# Side-chain replacements in a minibinder against an N-acetyltransferase domain-containing protein

The starting design was a 65-residue minibinder with two helices, modelled against an N-acetyltransferase domain-containing protein. Its first helix lay across the target's Phe50, Trp52, Leu100 and Gly103, and its second met the target's Pro68, Ile71, Glu106 and Thr107. All structures and binding effects described here came from calculation, not experiment.

Target sequence: MPTVHIVVANNQHIEQLLPHVRQADIEEFESGWAMTPEQVLHYGIEKSSFCWAGIADGDVVAIFGVTPASILTGNGTPWLVASDRLQKYSRAFIRHSKPLLAGILETFPRLENYVDARNIAAKQWLHWMGFQLYDPVPAGPNGMLFHRFTMEKKSCADL

Starting binder: QQRFSLKDPEDVRIFIELLRAAIEKYKERRRRRRGRGEESEFEDELRRKFEDLLRKYEKYLALLQ

Predicted structure:
């Protein structure tokens, strides 16, 4: 039986994840931001309001968080770096992550970022979490195709 | 089933702990900035927003119990 839990991320979690970062994420970070996974992870821990590690069967399988983008509009930039092993635990990880997403939406009512059109695993994950994905457009310094994705907190006025 | 809601007291406790961790992060960053004579209105506003949310959710948790 898999044991999955989520904890506040730290530098030791980065060290544990780095050798196992999935290739699609590596390619996404290079094509979109000209960054290595190490740069993404250290930037993420430094800049995010919330940053967590997902641990499955004792292994760090993902590090993820939300960086503030705008106080005026309440936008946050969600991000995730995963190992190849995350997919094997997807159902359990989604179940543990959804309450956290509710809390994140109380803090950042609008979430928005871009995902590499080639990164099938990340796109599938975003779909399962309930994000809206848009058609791909050229983005980043190399003009590669990325999907904008969003999530907004539902208001009581929508009743 | 797919709705994101903080109705379970345990989920509210988790969110409160996350808010506390974020607040402490911004307090520490503020201390480092002030040691260098720097200011960040953006981070100060964000910390205050999180402090307001923390007070709201602490009251909410008390009502759930």
């Amino acid at each position: 039986m898999p044991t999955v839990h989520i904890v506040v991320a730290n530098n030791q979690h980065i060290e544990q994840l780095l050798p196992h970062v999935r290739q699609a994420d590596i390619e996404e970070f290079e094509s979109g931001w000209a960054m290595t996974p190490e740069q993404v992870l250290h930037y993420g821990i430094e800049k995010s309001s919330f940053c967590w590690a997902g641990i499955a069967d004792g292994d760090v399988v993902a590090i993820f968080g939300v960086t503030p983008a705008s106080i005026l509009t309440g936008n946050g930039t969600p991000w995730l770096v995963a190992s190849d092993r995350l997919q094997k635990y997807s159902r359990a990880f989604i179940r543990h992550s959804k309450p956290l997403l509710a809390g994140i939406l109380e803090t950042f009512p609008r979430l928005e970022n871009y995902v590499d059109a080639r990164n099938i695993a990340a796109k599938q994950w975003l779909h399962w979490m309930g994000f809206q994905l848009y058609d791909p457009v050229p983005a980043g310094p190399n003009g590669m195709l990325f999907h904008r994705f969003t999530m907004e907190k539902k208001s009581c006025a929508d009743l | 089933q797919q709705r994101f809601s903080l109705k379970d007291p345990e989920d509210v406790r988790i969110f409160i702990e996350l808010l506390r961790a974020a607040i402490e992060k911004y307090k520490e960053r503020r201390r480092r900035r002030r040691g260098r004579g720097e200011e960040s209105e953006f981070e100060d506003e964000l910390r205050r927003k999180f402090e307001d949310l923390l007070r709201k959710y602490e009251k909410y948790l008390a009502l759930l119990q």

Each candidate carried replacements in the binder and was compared with its parent, the best design up to that point.

1. Leu6Ser/Leu19Asp/Lys25Arg was predicted to bind far worse than the parent. No reliable pose emerged. Leu19 had rested against the target's Phe50, where a carboxylate would plausibly be unwelcome, but the three replacements were not separated.

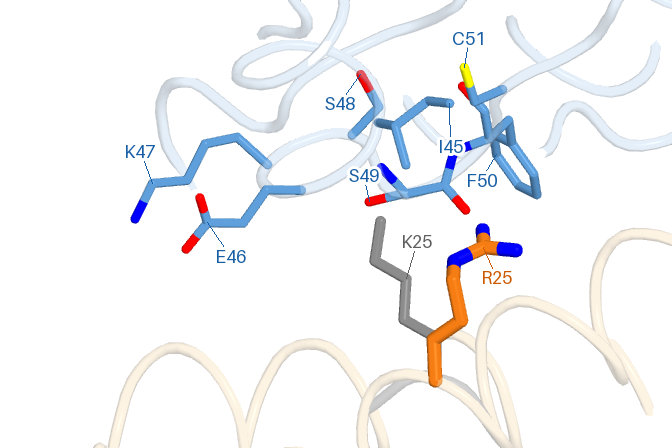
Lys25Arg laid onto the parent's pose near target Ile45, Glu46 and Ser48, with the old side chain gray, the new one orange and target residues blue. The close-ups each come from a single predicted structure, whose polar contacts are dashed; the text follows the consensus of the predictions, so the two can differ.

2. Ala22Leu/Phe42Ile/Lys56Pro scored far below the parent. Its placement was uncertain. Leucine may have crowded the target's Phe50, which Ala22 had touched, while proline, lacking a backbone amide hydrogen, could have disrupted the second helix.

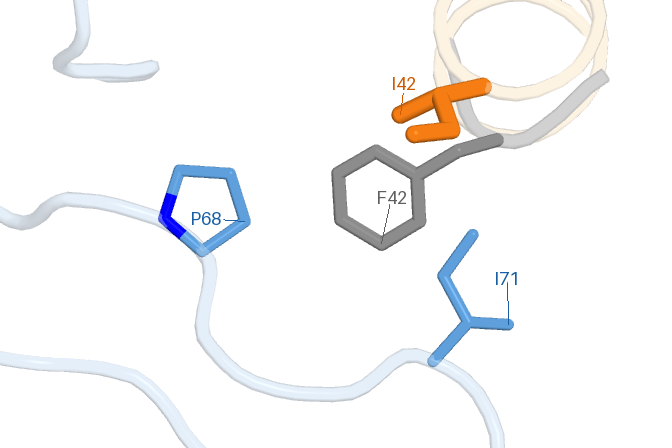
Phe42Ile laid onto the parent's pose beside target Pro68 and Ile71.

3. Phe15Asn/Leu18Asn/Lys25Glu was a much poorer predicted binder. It could not be placed with confidence. Phe15 had covered the target's Gly103, and Leu18 its Phe50 and Trp52, so the asparagines probably brought polar amides onto a surface suited to hydrocarbon.

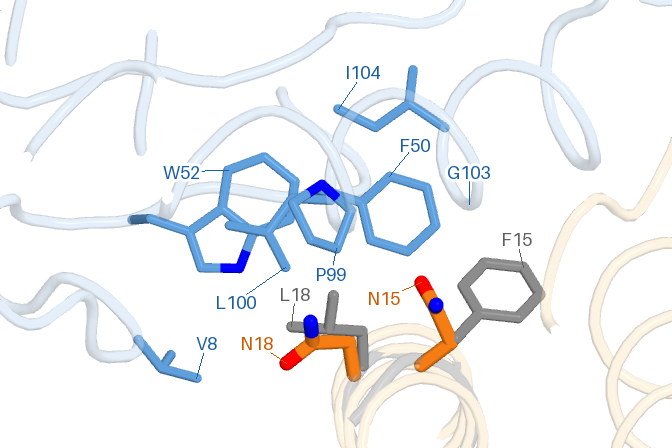
Phe15Asn and Leu18Asn laid onto the parent's pose near target Phe50, Trp52 and Gly103.

4. With Phe15Tyr/Ala22Phe/Leu46Arg, the candidate scored far below the parent. No dependable arrangement was found. Arginine put a charge where Leu46 had met the target's nonpolar Pro68 and Ile71, and the added bulk at binder positions 15 and 22 may also have interfered.

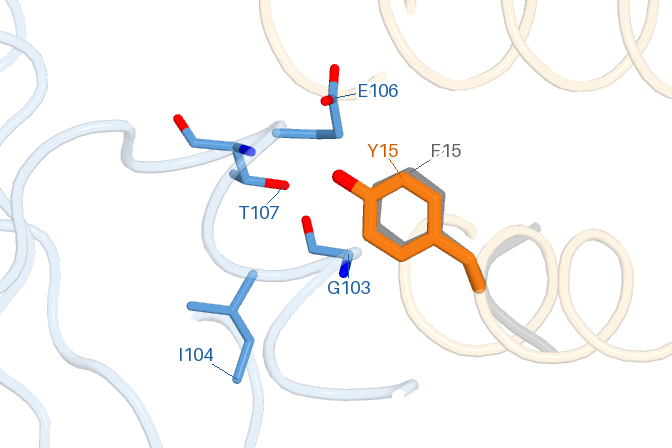
Phe15Tyr laid onto the parent's pose near target Gly103, Ile104 and Thr107.

5. Phe15Leu/Ala22Ile/Lys25Arg was predicted to bind much worse. Despite fairly conservative chemistry, its pose was unresolved. Every enlargement of Ala22 had now accompanied a large loss, suggesting little room against the target's Phe50, although none was tested alone.

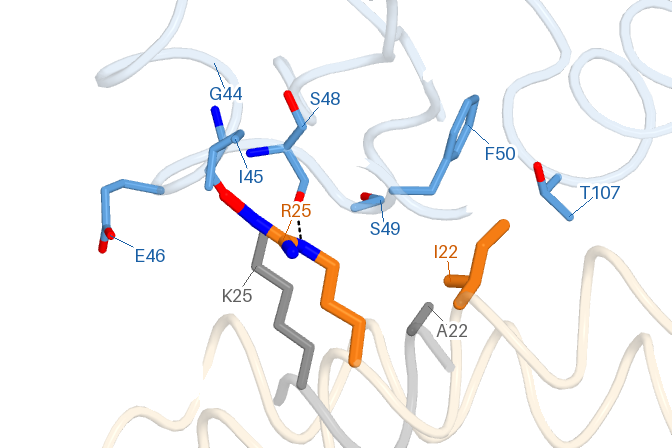
Lys25Arg and Ala22Ile near target Ile45, Glu46, Ser48 and Phe50.

6. Leu46Ser was a far poorer predicted binder than the parent. This single replacement was enough to leave the pose in doubt. Serine is short and polar, and presumably could not supply the nonpolar cover that leucine had given the target's Pro68 and Ile71.

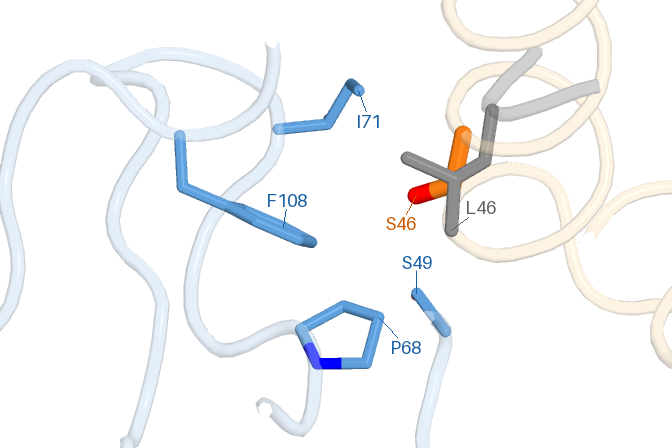
Leu46Ser near target Ser49, Pro68, Ile71 and Phe108.

7. Leu6Asn/Phe15Tyr/Leu53Glu scored below the parent. Its position on the target was unclear. Leu53 had lain against the target's Glu106 and Thr107, so glutamate there may have introduced repulsion, though the other replacements could also have contributed.

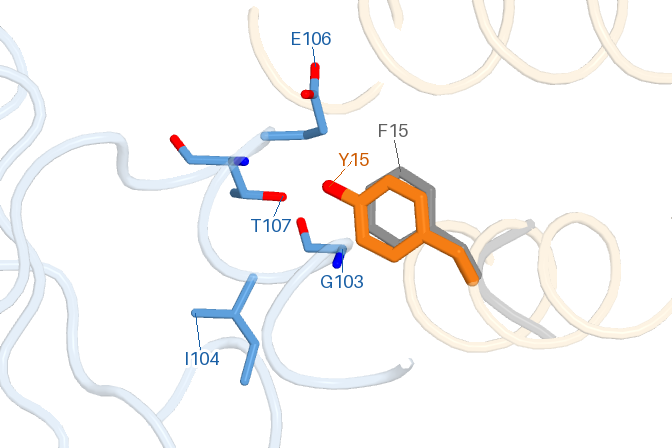
Phe15Tyr laid onto the parent's pose beside target Gly103 and Glu106.

8. Asp11Arg/Phe42Leu/Leu53Glu was predicted to bind worse. It too lacked a trustworthy pose. Sharing Leu53Glu with the previous candidate, it was consistent with a penalty for acid near the target's Glu106, but arginine beside the target's Pro99 was another possible cause.

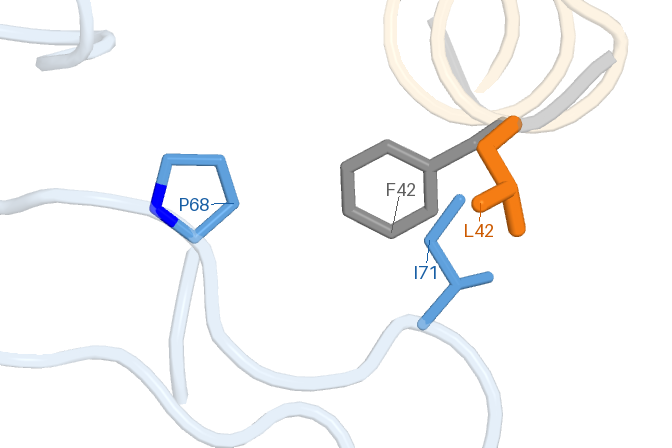
Phe42Leu laid onto the parent's pose next to target Pro68 and Ile71.

9. Phe42Leu alone scored about level with the parent, which was retained. Leucine kept the contact with the target's Ile71 but lost that with Pro68, while the binder's Glu45 also reached Ile71. The aromatic ring appeared dispensable.

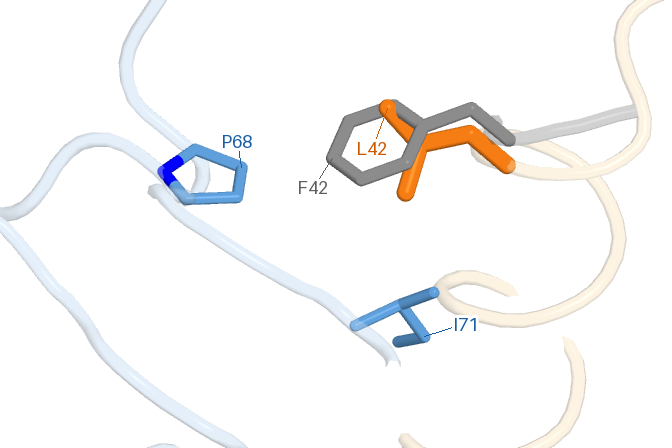
Phe42Leu beside target Pro68 and Ile71.

10. Phe15Ile was predicted to bind about as well as the parent and was not kept. The pose shifted, and isoleucine met the target's Glu106 instead of Gly103, which the binder's Leu18 now covered. The binder's Leu19 gained the target's Thr107, while its Phe4 lost Lys98, Leu101 and Met151. These changes seemed to offset one another.

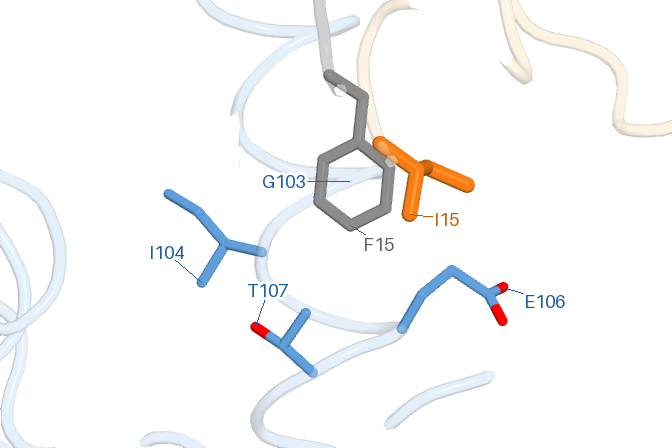
Phe15Ile near target Gly103, Ile104, Glu106 and Thr107.

11. Asp11Ser was a better predicted binder and became the parent. Serine only grazed the target's Pro99, against which aspartate had rested. However, the binder's Phe15 gained the target's Thr107, its Leu18 reached Leu100, and its Arg29 hydrogen-bonded to the backbone of Glu46. Removing a charge beside a nonpolar ring may have let the first helix settle more closely.

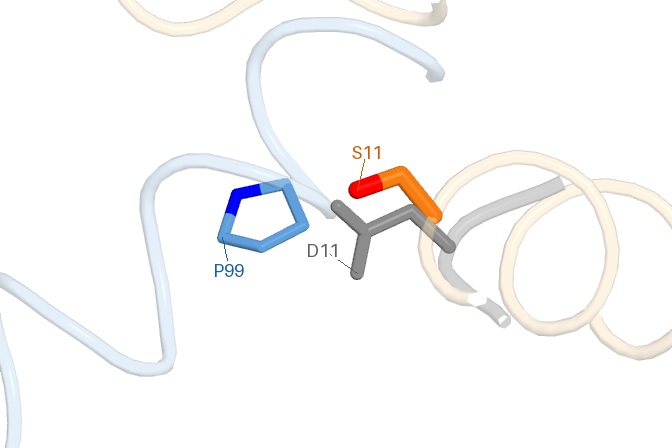
Asp11Ser beside target Pro99.

12. Lys25Asn/Tyr26His/Phe42Trp scored far below the new parent. The model gave no clear placement. Lys25 had hydrogen-bonded to the target's backbone at Ile45, Glu46 and Ser48, and Tyr26 to its Ser49. Shorter side chains might not reach these partners, and tryptophan might not fit beside the target's Ile71, but no single cause could be assigned.

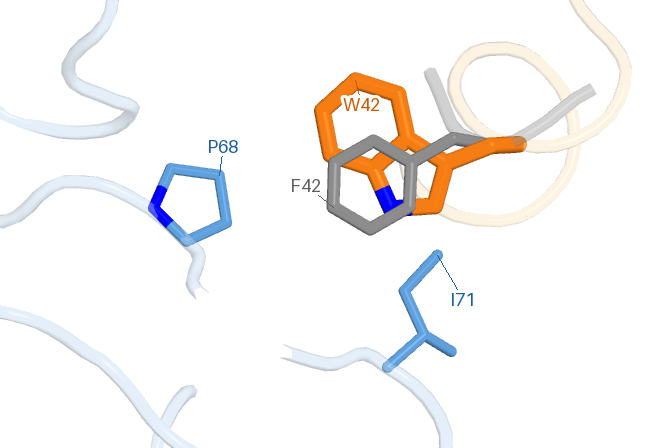
Phe42Trp laid onto the parent's pose beside target Pro68 and Ile71.

13. Leu18Lys/Tyr26Lys/Arg29His was predicted to bind far worse. Its pose was unreliable. Lysine at position 18 would have placed a charge among the target's Phe50, Trp52 and Leu100, a likely penalty. The other replacements removed the side chains bonded to the target's Ser49 and Glu46.

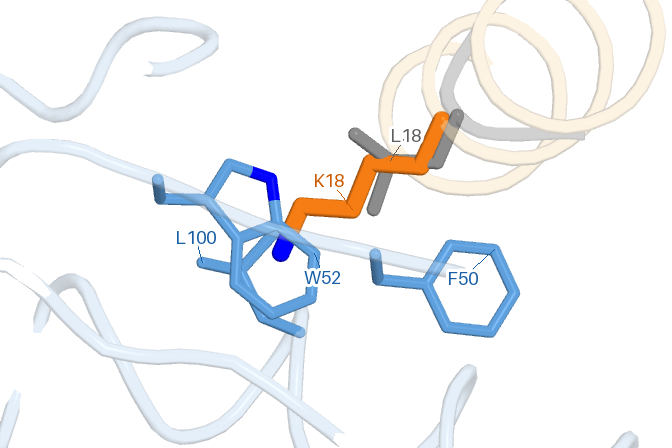
Leu18Lys laid onto the parent's pose near target Phe50, Trp52 and Leu100.

14. Ile14Leu/Lys25Trp/Lys49Gln was a much poorer predicted binder. No convincing complex was obtained. Tryptophan may have been too bulky for the target's backbone around Glu46, and glutamine may not have reproduced the hydrogen bond from the binder's Lys49 to the backbone of the target's Thr107.

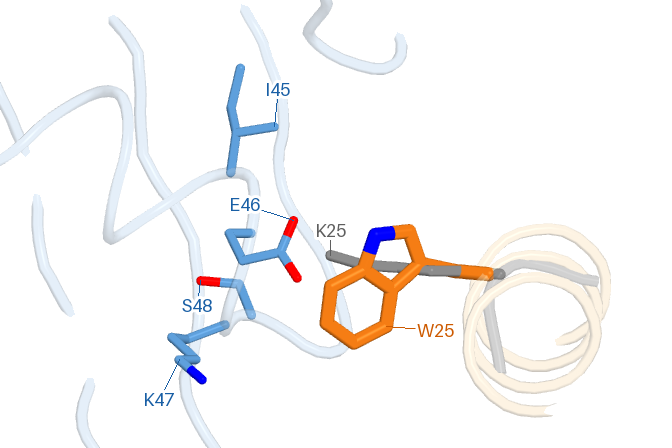
Lys25Trp laid onto the parent's pose near target Ile45, Glu46, Lys47 and Ser48.

15. Ile14Thr scored below the parent. Isoleucine had brushed the target's Leu100, whereas the smaller, more polar threonine made no consistent contact. The loss of this slight nonpolar cover may have mattered in this pose.

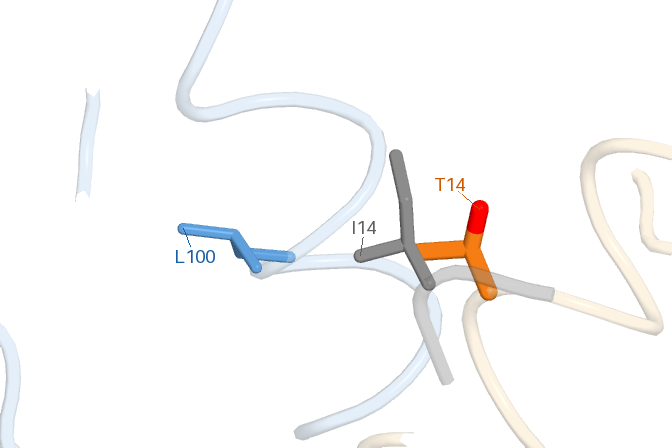
Ile14Thr near target Leu100.

16. Ser5Ala/Ile14Thr/Phe42Leu was predicted to bind far better and became the parent. In a shifted pose, Ala5 sat more firmly on the target's Ala102, Thr14 met its Ile6 and Leu100, and Leu42 kept Ile71. The binder's Leu6, Phe15 and Leu18 gained the target's Pro99, Ile104 and Val8, respectively, while its Phe4 and Leu6 lost Ala102, and Phe4 also lost Lys98. Ile14Thr had been harmful alone, and Phe42Leu neutral in an earlier parent. Ser5Ala was never isolated, however, so the gain could be credited only to the combination.

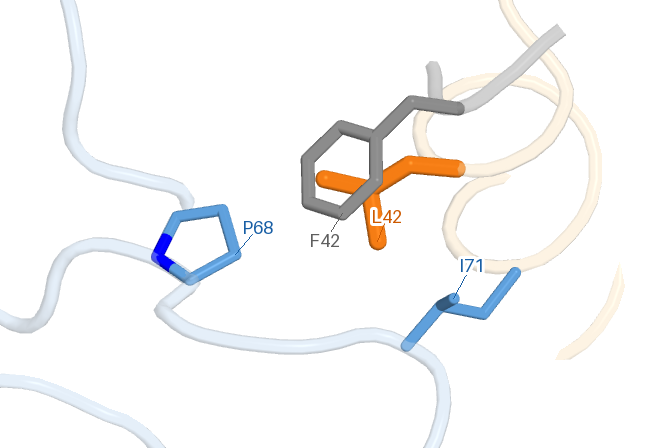
Phe42Leu near target Pro68 and Ile71.

17. Glu17Ala scored about the same as the parent and was not carried forward. Both side chains only skimmed the target's Val8, suggesting a peripheral position where the charge mattered little.

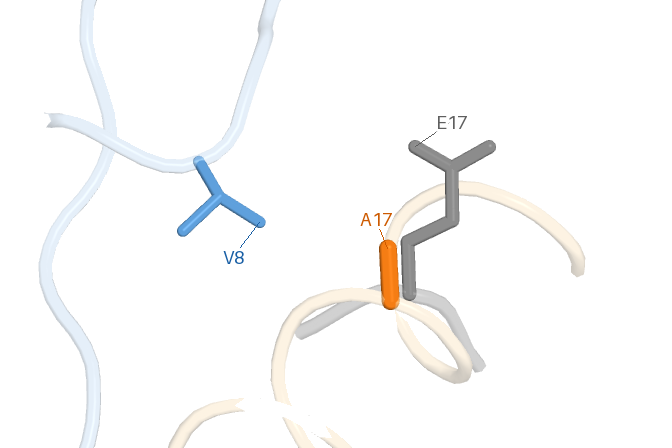
Glu17Ala near target Val8.

18. Phe4Pro/Leu6Ile/Leu53Val was a better predicted binder and replaced the parent. Pro4 lightly touched the target's Glu106, whereas Phe4 had held no stable contact. The binder's Ile6 kept the target's Pro99 and added Gly103, and Val53 lay against Thr107 instead of Glu106. The binder's Ala5 and Ser11 also gained contact with the target's Glu106 and Pro99, respectively. Together, the replacements may have fitted the loop and second helix more snugly against this target helix.

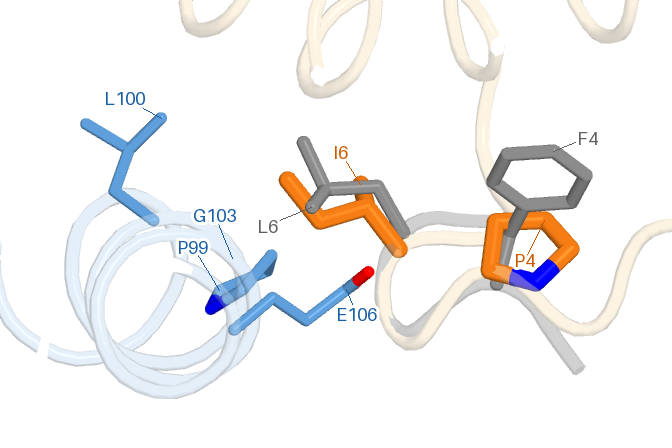
Leu6Ile and Phe4Pro near target Pro99, Leu100, Gly103 and Glu106.

19. Lys25Gly was predicted to bind about as well as the parent, which was retained. Glycine lost the hydrogen bonds to the target's backbone at Ile45, Glu46 and Ser48. Meanwhile, the binder's Phe15 exchanged the target's Phe50 and Ile104 for Trp52 and Leu100. The bonds were apparently dispensable here, perhaps because the nonpolar contacts readjusted, which cautioned against blaming earlier losses on their removal.

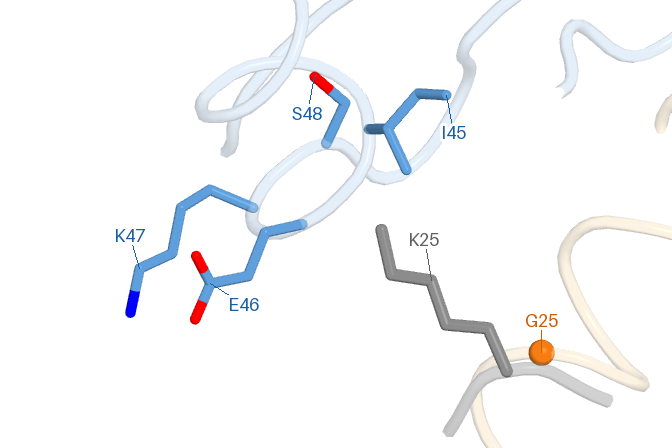
Lys25Gly near target Ile45, Glu46, Lys47 and Ser48.

The best design overall was candidate 18, carrying Phe4Pro/Ser5Ala/Leu6Ile/Asp11Ser/Ile14Thr/Phe42Leu/Leu53Val. It was predicted to bind far better than the starting design, with a confidently modelled interface.

Final binder: QQRPAIKDPESVRTFIELLRAAIEKYKERRRRRRGRGEESELEDELRRKFEDVLRKYEKYLALLQ

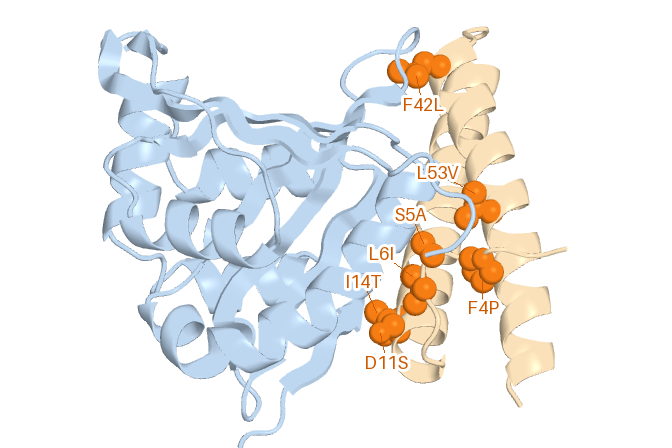
The final complex, with the target pale blue, the binder pale orange and side chains that differ from the start as orange spheres.

The predictions favored a largely nonpolar binding face. Binder Phe15, Leu18, Leu19 and a small Ala22 covered the target patch around Phe50, Trp52 and Leu100. Binder Leu46, where a lone serine was very costly, met the target's Pro68 and Phe108, supported by the binder's Phe50, while position 42 accepted leucine or phenylalanine. Compact, uncharged residues at binder positions 5, 6, 11 and 53 suited the target helix from Pro99 to Thr107, and Thr14 was favored only in combination. Around this core, binder Tyr26, Lys49 and Tyr57 hydrogen-bonded to the target's Ser49, Thr107 and Glu106, respectively, and binder Lys56 formed a salt bridge with Glu106, although none was tested singly. Binder Glu17 and Lys25 could each be trimmed without a clear predicted cost. The predictions disfavored a polar residue at binder position 46 and, on weaker evidence from combined replacements, polar or charged residues at 18 and 19, bulk at 22, an acid at 53 and proline within the second helix.